Side-chain substitutions in a minibinder against mouse Skint6

The starting design is an 80-residue minibinder that lays one strand along a strand of its target and rests two helices against the neighboring surface. The target is the Ig-like C1-type domain of mouse Selection and upkeep of intraepithelial T-cells protein 6 (Skint6). All structures and outcomes here are computed predictions, untested by experiment.

Target sequence: ATSSDIQILMHPPNSTGVRLECHSGGWFPQPHMEWRDSKGEYIPATSKSHSQDENEFFNMTMDLFIKSNSYWSAACYIQNFVTHQEESIS

Starting design: NHEFSNFGPGFLTLFIEIFVLEVAALIMKGDEKGIRKAIREQKEANVKKAPSPEAARLIRRAFDTALQNILQLVREAKAQ

Predicted complex (target, then binder):
């Protein structure tokens, strides 16, 4: 991928809950990625992984399992650092 | 090691919030009309908060793709 993307996948829910995935690619350098609740507070991911392609772009994936009976929103949060900050200040 | 910070030029932040349990309940009911409405409303809310037109475009695509995947899950369940 030559540009950033983001995909959200919901798995078929059942009586125990629902699994949600956030996939995002085309980042450089590696972004910060996490799940957050509606208050903006961190939620530990069930799993996280990344890979780096031939063009040095990072592809990120993280999962979250949300138990049933909690009307809980979840947010996929991605924040990227850029080299402009280094060039403008130092 | 979590750190929230407000950075200068070139910083990109994406925040995509989904009311997951509401959507899950609609999927379990097979309520396609409800799914379309909920996803549209959540898409619009997230786009309004986007920090740039580029972020807004990424958010719109994410919700449009999610909608199609979710509707496919419902239709496949109904075909069985």
């Amino acid at each position: 991928a030559t540009s950033s993307d983001i995909q959200i996948l919901m798995h078929p829910p059942n009586s125990t809950g629902v699994r949600l995935e956030c996939h995002s690619g085309g980042w450089f350098p590696q972004p910060h990625m996490e799940w957050r609740d509606s208050k903006g507070e961190y939620i530990p991911a069930t799993s996280k992984s990344h890979s780096q392609d031939e063009n040095e772009f990072f592809n990120m994936t993280m999962d979250l399992f949300i138990k049933s009976n909690s009307y809980w929103s979840a947010a996929c949060y991605i924040q990227n650092f850029v080299t402009h900050q280094e060039e403008s200040i130092s | 090691n979590h750190e929230f910070s407000n950075f200068g030029p070139g910083f990109l932040t994406l925040f995509i919030e989904i009311f997951v349990l509401e959507v899950a309940a609609l999927i379990m009911k097979g309520d396609e009309k409800g799914i379309r409405k909920a996803i549209r409303e959540q898409k619009e809310a997230n786009v309004k908060k986007a920090p740039s037109p580029e972020a807004a475009r990424l958010i719109r695509r994410a919700f449009d793709t999610a909608l199609q995947n979710i509707l496919q899950l419902v239709r496949e369940a109904k075909a069985q």

The binder's Leu12, Leu14, Ile16 and Ile18 form backbone hydrogen bonds with target Asn80, Ile78, Cys76 and Ala74, while their side chains cover target Trp27, Ile6 and Ile8. The binder's first helix meets a hydrophobic patch around target Pro13, Val18 and Ile66, and its third helix runs from target Ile6 to Pro12. Each candidate is made from the running best, initially this design, and substitutions always refer to the binder.

The first candidate combines F11N, I16Y, F19H and L58H, and is expected to be a much weaker binder. Asn11 gives up the phenylalanine's contacts with target Gln79 and Asn80. Tyr16 still covers target Ile6 and Ile8 and adds hydrogen bonds to the nearby backbone, His19 moves from target Ser73 to Trp72, and His58 reaches target Thr2. The new polar contacts may not repay the lost strand packing, though no one substitution can be blamed.

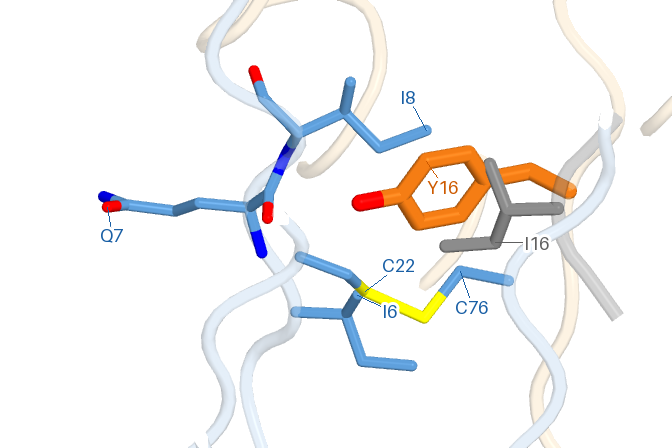
I16Y beside target Ile6, Gln7 and Ile8, with the old side chain gray, the new one orange and target residues blue. The close-ups each come from a single predicted structure, whose polar contacts are dashed; the text follows the consensus of the predictions, so the two can differ.

P9S, I16V, V20I and I70V together leave predicted binding about the same. The smaller Val16 and Val70 keep their predecessors' hydrophobic partners, suggesting that both sites can spare a methyl group. Ile20 trades target Met10 for Ser73 and Ala74, and Ser9, in a loop, only grazes the target.

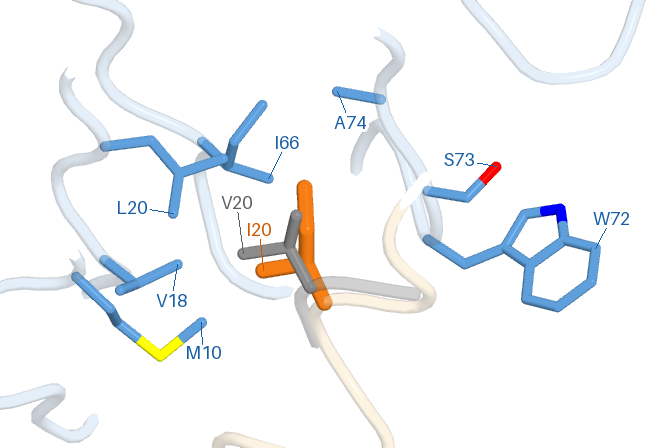
V20I among target Met10, Val18, Leu20 and Ile66.

The predicted effect of F4H with L21Y is neutral. Position 4 has no lasting contact in either form. Tyr21 leaves target Ile66 and hydrogen bonds to the backbone of target Lys67, Asn69 and Ser70. Such bonds may gain little because they replace bonds to water.

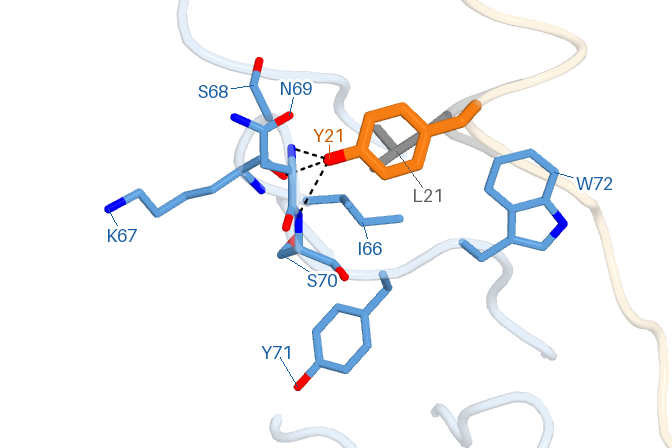
L21Y beside the target stretch from Ile66 to Trp72.

L14V alone is predicted to improve binding, and it becomes the running best. Valine keeps the backbone bond to target Ile78 and the contact with Ile6, but no longer reaches Trp27. The contacts do not explain the gain. One plausible reason is that valine, branched at its beta carbon, favors the extended shape needed for strand pairing.

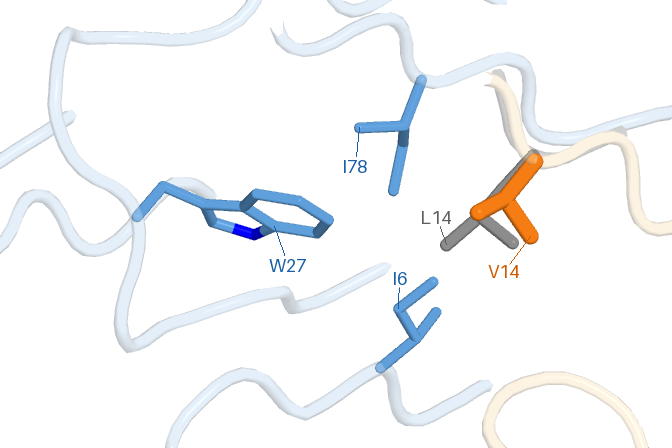
L14V with target Ile6, Trp27 and Ile78.

Pairing L12Q with I16W has a strongly negative predicted effect. Gln12 stays against target Trp27, but Trp16 lies on target Ile8 in place of Ile6. The whole binder shifts, and its Val14 and Ile18 lose their hydrophobic partners. The indole may be too bulky here, although the glutamine could also contribute.

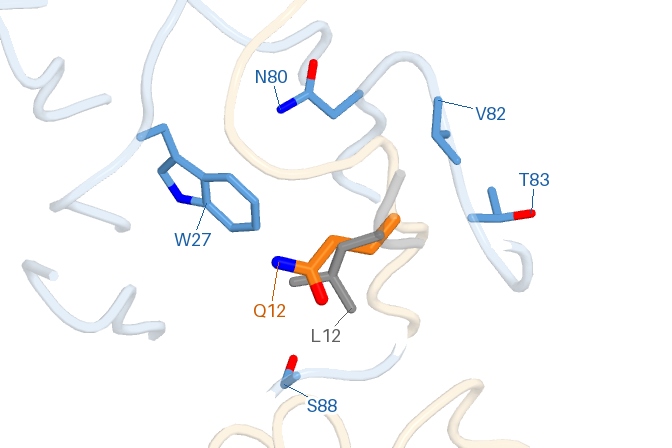
L12Q near target Trp27, Asn80 and Val82.

A candidate carrying G10H, V14F, V20L and L21M is expected to be a far weaker binder. His10 loses glycine's backbone bond to target Val82, while Phe14 spreads over target Ile6, Trp27 and Ile78, and the binder's Leu12 loses its hold on that tryptophan. Leu20 and Met21 rearrange around target Ile66 and Trp72. Crowding along the strand is a possible cause, but the helix changes cannot be excluded.

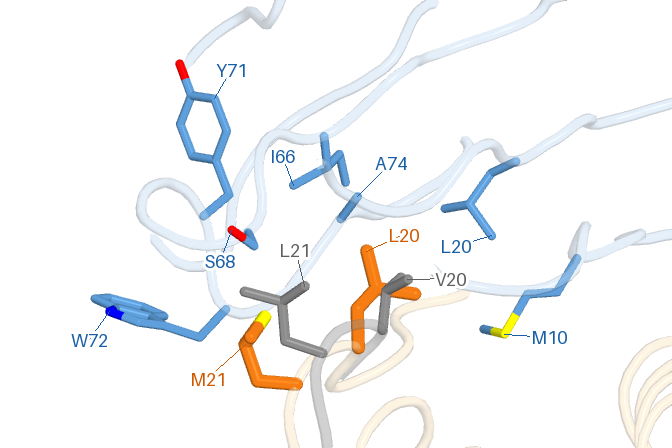
V20L and L21M near target Leu20, Ile66, Ser68 and Trp72.

With L12I and I18V, predicted binding hardly changes. Ile12 keeps target Trp27 and adds Val82, whereas the shorter Val18 falls away from target Ile8. Both retain their backbone bonds, which may be why these conservative changes are tolerated.

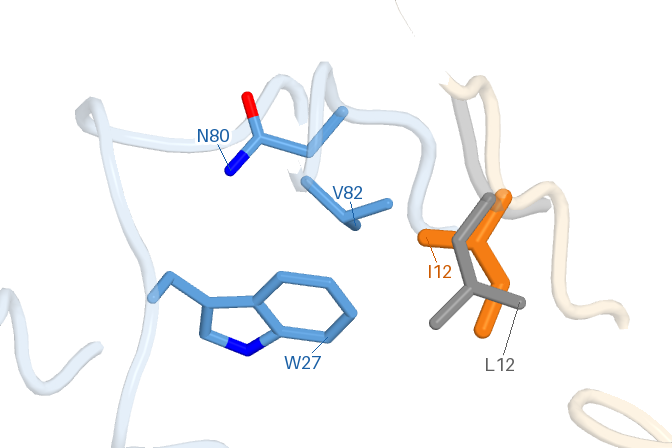
L12I with target Trp27, Asn80 and Val82.

L12T, F15V, I16Y and A62W are together predicted to impair binding severely. The binder cannot be placed reliably, so there are no new contacts to interpret. In the running best, Leu12 covers target Trp27, Phe15 covers target Arg36, Ala75 and Tyr77, and Ile16 and Ala62 share target Ile6. Shrinking the first pair while enlarging the second could leave gaps in one area and clashes in another.

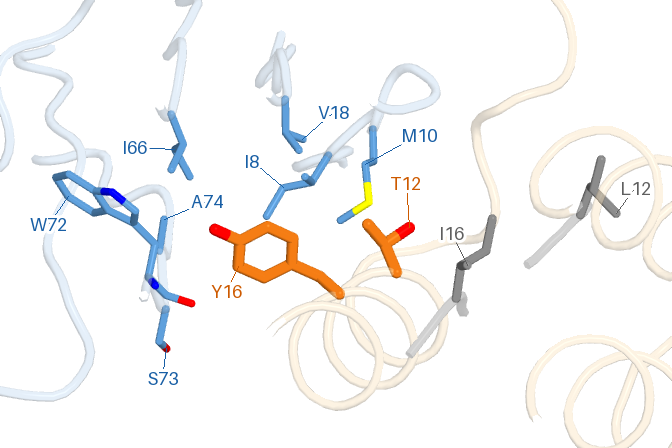
I16Y and L12T near target Ile8, Met10 and Trp72, with the old binder laid onto the new pose.

For E3V, E17H, I18N and A66F, the predicted effect is strongly negative. His17 loses glutamate's hydrogen bond to target Ser73. Asn18 leaves target Ile8, and its backbone bond moves from target Ala74 to Trp72 as the binder shifts. Val3 gains target His84 and Glu86, and Phe66 covers target Ile8, Leu9 and Met10. Disturbed strand pairing may outweigh these additions.

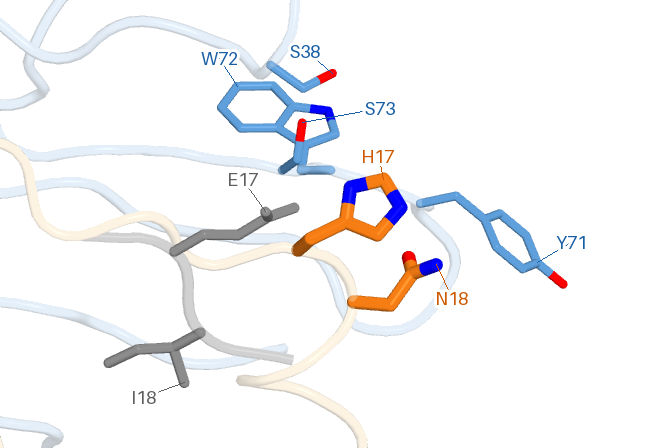
E17H and I18N near target Ser38, Trp72 and Ser73, with the old binder laid onto the new pose.

T13P with R57Y is predicted neither to improve nor to impair binding. Pro13 touches target Gln79 but lacks threonine's hydrogen bond to it, and the binder's Leu12 loses its backbone bond to target Asn80. Position 57 stays off the interface. Proline usually disrupts strands, and the contacts do not explain why it is tolerated here.

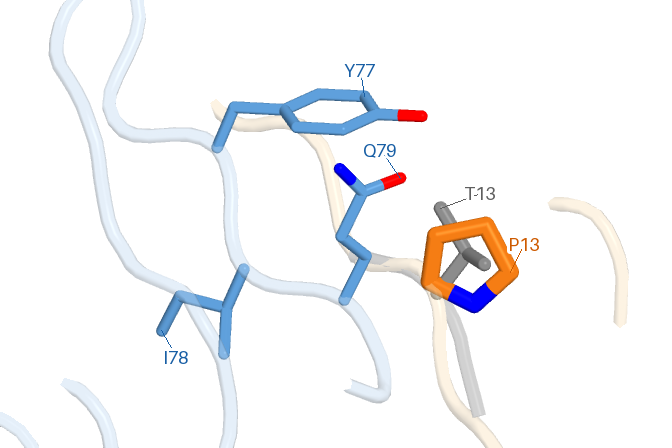
T13P beside target Tyr77, Ile78 and Gln79.

The candidate with I27Y and E54R is expected to be a slightly stronger binder, and both substitutions join L14V in the running best. Tyr27 rests on target Pro13, as isoleucine does. Where Glu54 hydrogen bonds to target Thr2, Arg54 bonds to target Ala1 and Ser4 and forms a salt bridge with Glu87. Either the charge pairing or an aromatic ring against proline could supply the small gain.

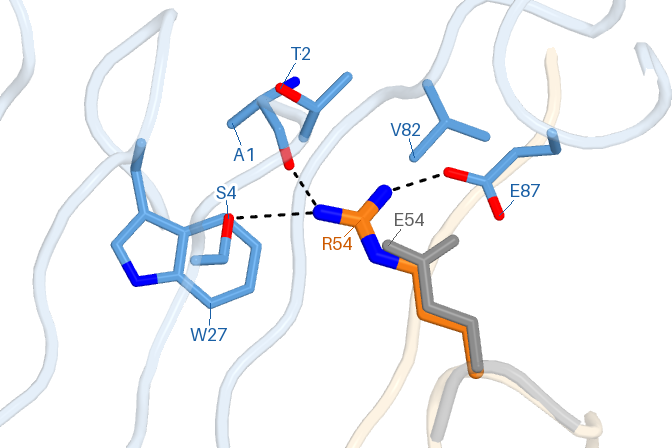
E54R with target Ala1, Thr2, Ser4 and Glu87.

F7A, A24V, P53L and A66F have a positive predicted effect, and all are carried into the running best. Ala7 drops a contact with target His84, and position 53 has no steady partner. Val24 adds target Val18 to alanine's contact with Pro13, while Phe66 extends from target Ile8 across Leu9 and Met10. Fuller hydrophobic packing by the helices is the likely benefit, though no substitution is isolated. The earlier setback involving A66F therefore probably depends on its companions.

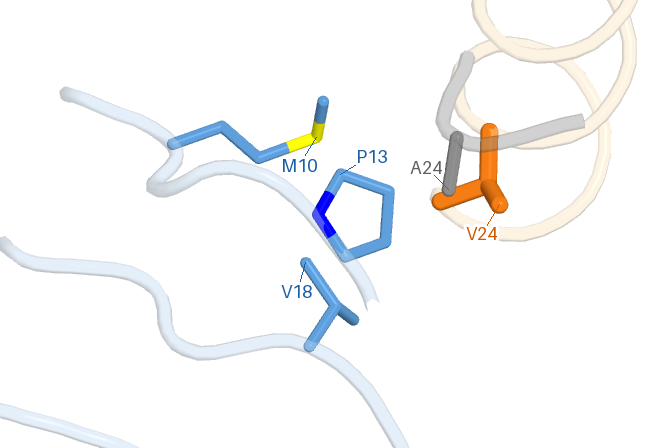
A24V beside target Met10, Pro13 and Val18.

I16L makes no appreciable difference to predicted binding. Leucine keeps target Ile8 and the backbone bond to Cys76 while letting go of Ile6. Together with the valine variant, this suggests that position 16 accepts several modest aliphatic side chains.

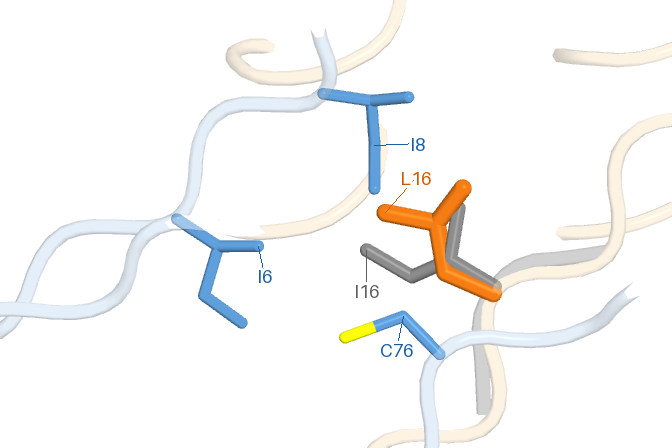
I16L with target Ile6, Ile8 and Cys76.

The H2R candidate is expected to bind about as well as the running best. Histidine has no stable partner in this loop, and arginine merely brushes target Ser90, so the added charge seems to have little to act on.

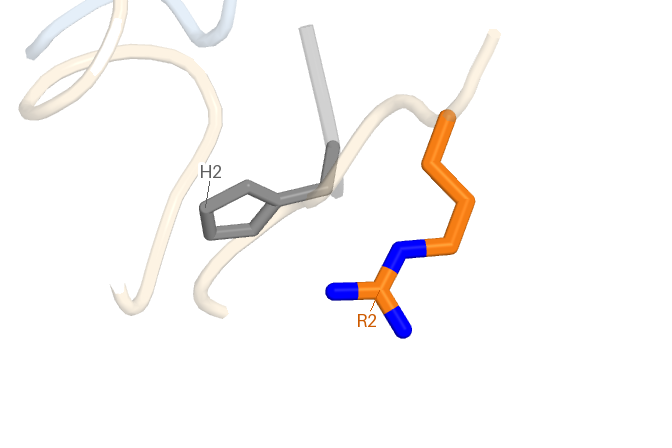
H2R with the old binder laid onto the new pose and no target residue close enough to draw.

L12K is predicted to impair binding slightly. Lysine preserves the backbone bond to target Asn80 but loses leucine's contact with Trp27, and the binder's Gly10 and Thr13 lose hydrogen bonds nearby. A flexible, charged side chain probably covers this tryptophan less well than a compact hydrophobic one.

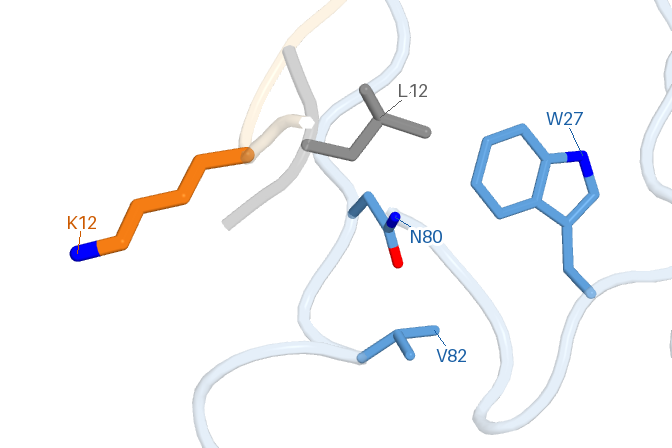
L12K near target Trp27, Asn80 and Val82.

Combining F11Q and R54Q gives a neutral predicted effect. Gln11 keeps the ring's contacts with target Gln79 and Phe81 and adds a backbone bond to the latter. Gln54 loses the bond to target Ser4 and the salt bridge, which in the running best is with target Glu86. That bridge appears dispensable, unless the two changes offset each other.

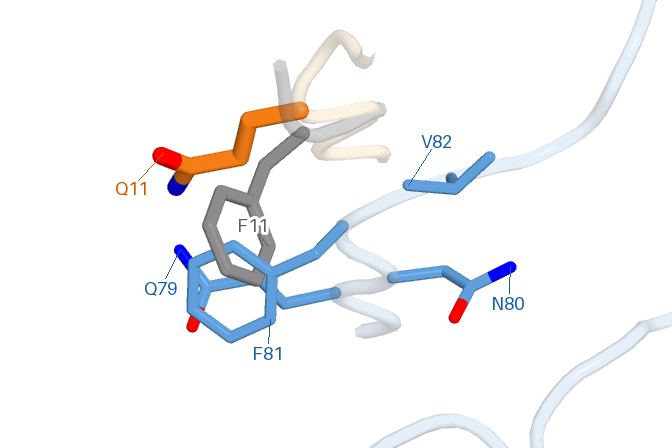
F11Q beside target Gln79, Asn80 and Phe81.

S5K leaves predicted binding essentially unchanged. Serine makes no persistent contact and lysine only skims target His84, consistent with a loosely held N-terminal loop.

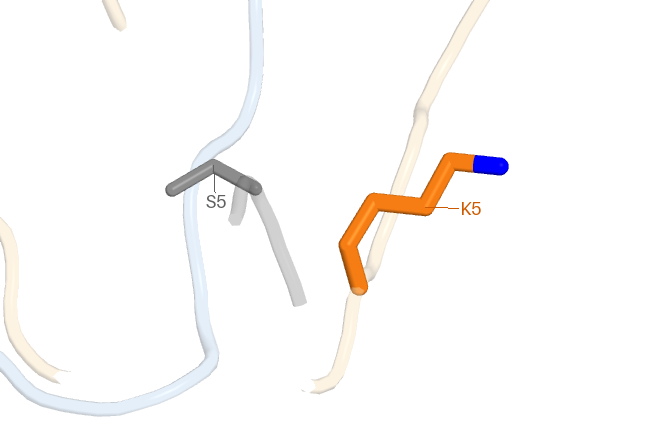
S5K with the old binder laid onto the new pose and no target residue near enough to show.

The predicted effect of L21I is negligible. Both side chains lie against target Trp72, and the backbone bond to it persists, so the position of the branch seems unimportant.

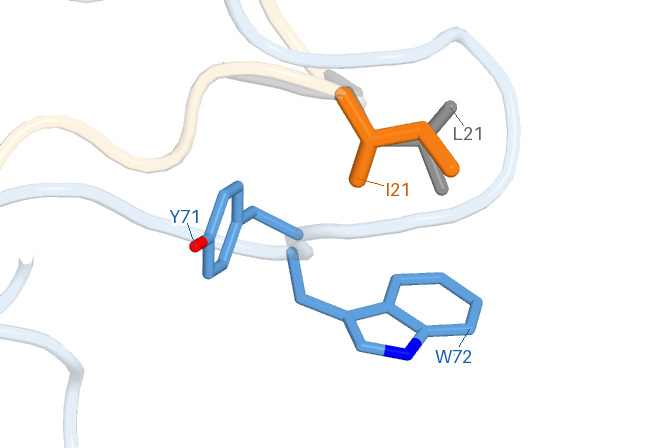
L21I with target Tyr71 and Trp72.

With V14P, the design is expected to be a weaker binder. Proline retains a backbone bond with target Ile78 but loses Ile6, and the binder's Gly10 and Leu12 part from target Val82 and Trp27, respectively. Its constrained ring and missing amide hydrogen probably distort the paired strand.

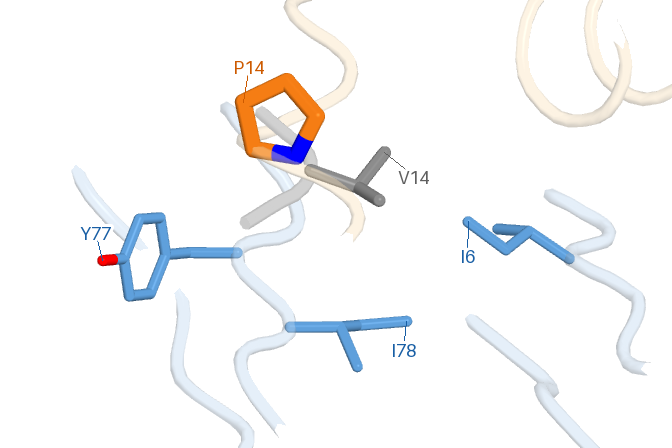
V14P beside target Ile6, Tyr77 and Ile78.

The best design overall carries F7A, L14V, A24V, I27Y, P53L, E54R and A66F. It is expected to be a much stronger binder than the start, and its interface is modelled with confidence.

Final design: NHEFSNAGPGFLTVFIEIFVLEVVALYMKGDEKGIRKAIREQKEANVKKAPSLRAARLIRRAFDTFLQNILQLVREAKAQ

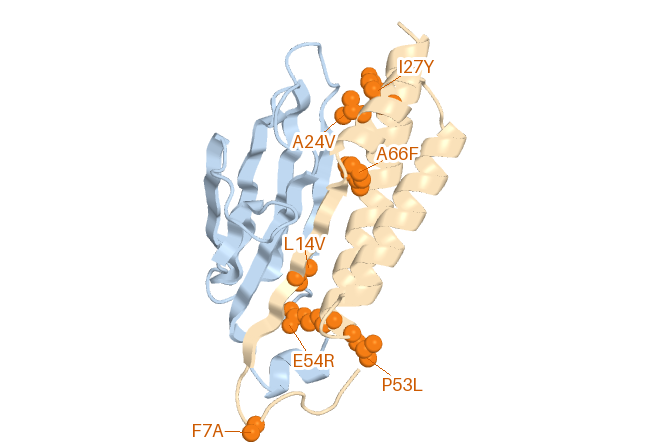
The final complex, with the target pale blue, the binder pale orange and side chains that differ from the start as orange spheres.

The predictions favor a binder whose strand, from Gly10 to Ile18, pairs with the target backbone from Val82 to Ala74 and presents compact hydrophobic side chains to target Trp27, Ile6 and Ile8. That means leucine or isoleucine at binder position 12, valine at 14, isoleucine, leucine or valine at 16, and isoleucine or valine at 18. On the strand's other face, the best design keeps Phe15 over target Tyr77 and Glu17 bonded to target Ser73. From the helices, the predictions favor hydrophobic cover, with Val24 and Tyr27 near target Pro13 and Phe66 across target Ile8 to Met10, although support for these, as for Arg54, comes only from combined substitutions.

The predictions disfavor lysine at 12 slightly and proline at 14 more plainly. Aromatic rings at 14 or 16, histidine at 10 and asparagine at 18 also look best avoided, though each appears only alongside other changes. Binder positions 2, 4 and 5 seem to offer little, and extra hydrogen bonds do not appear to make up for a poorly seated strand.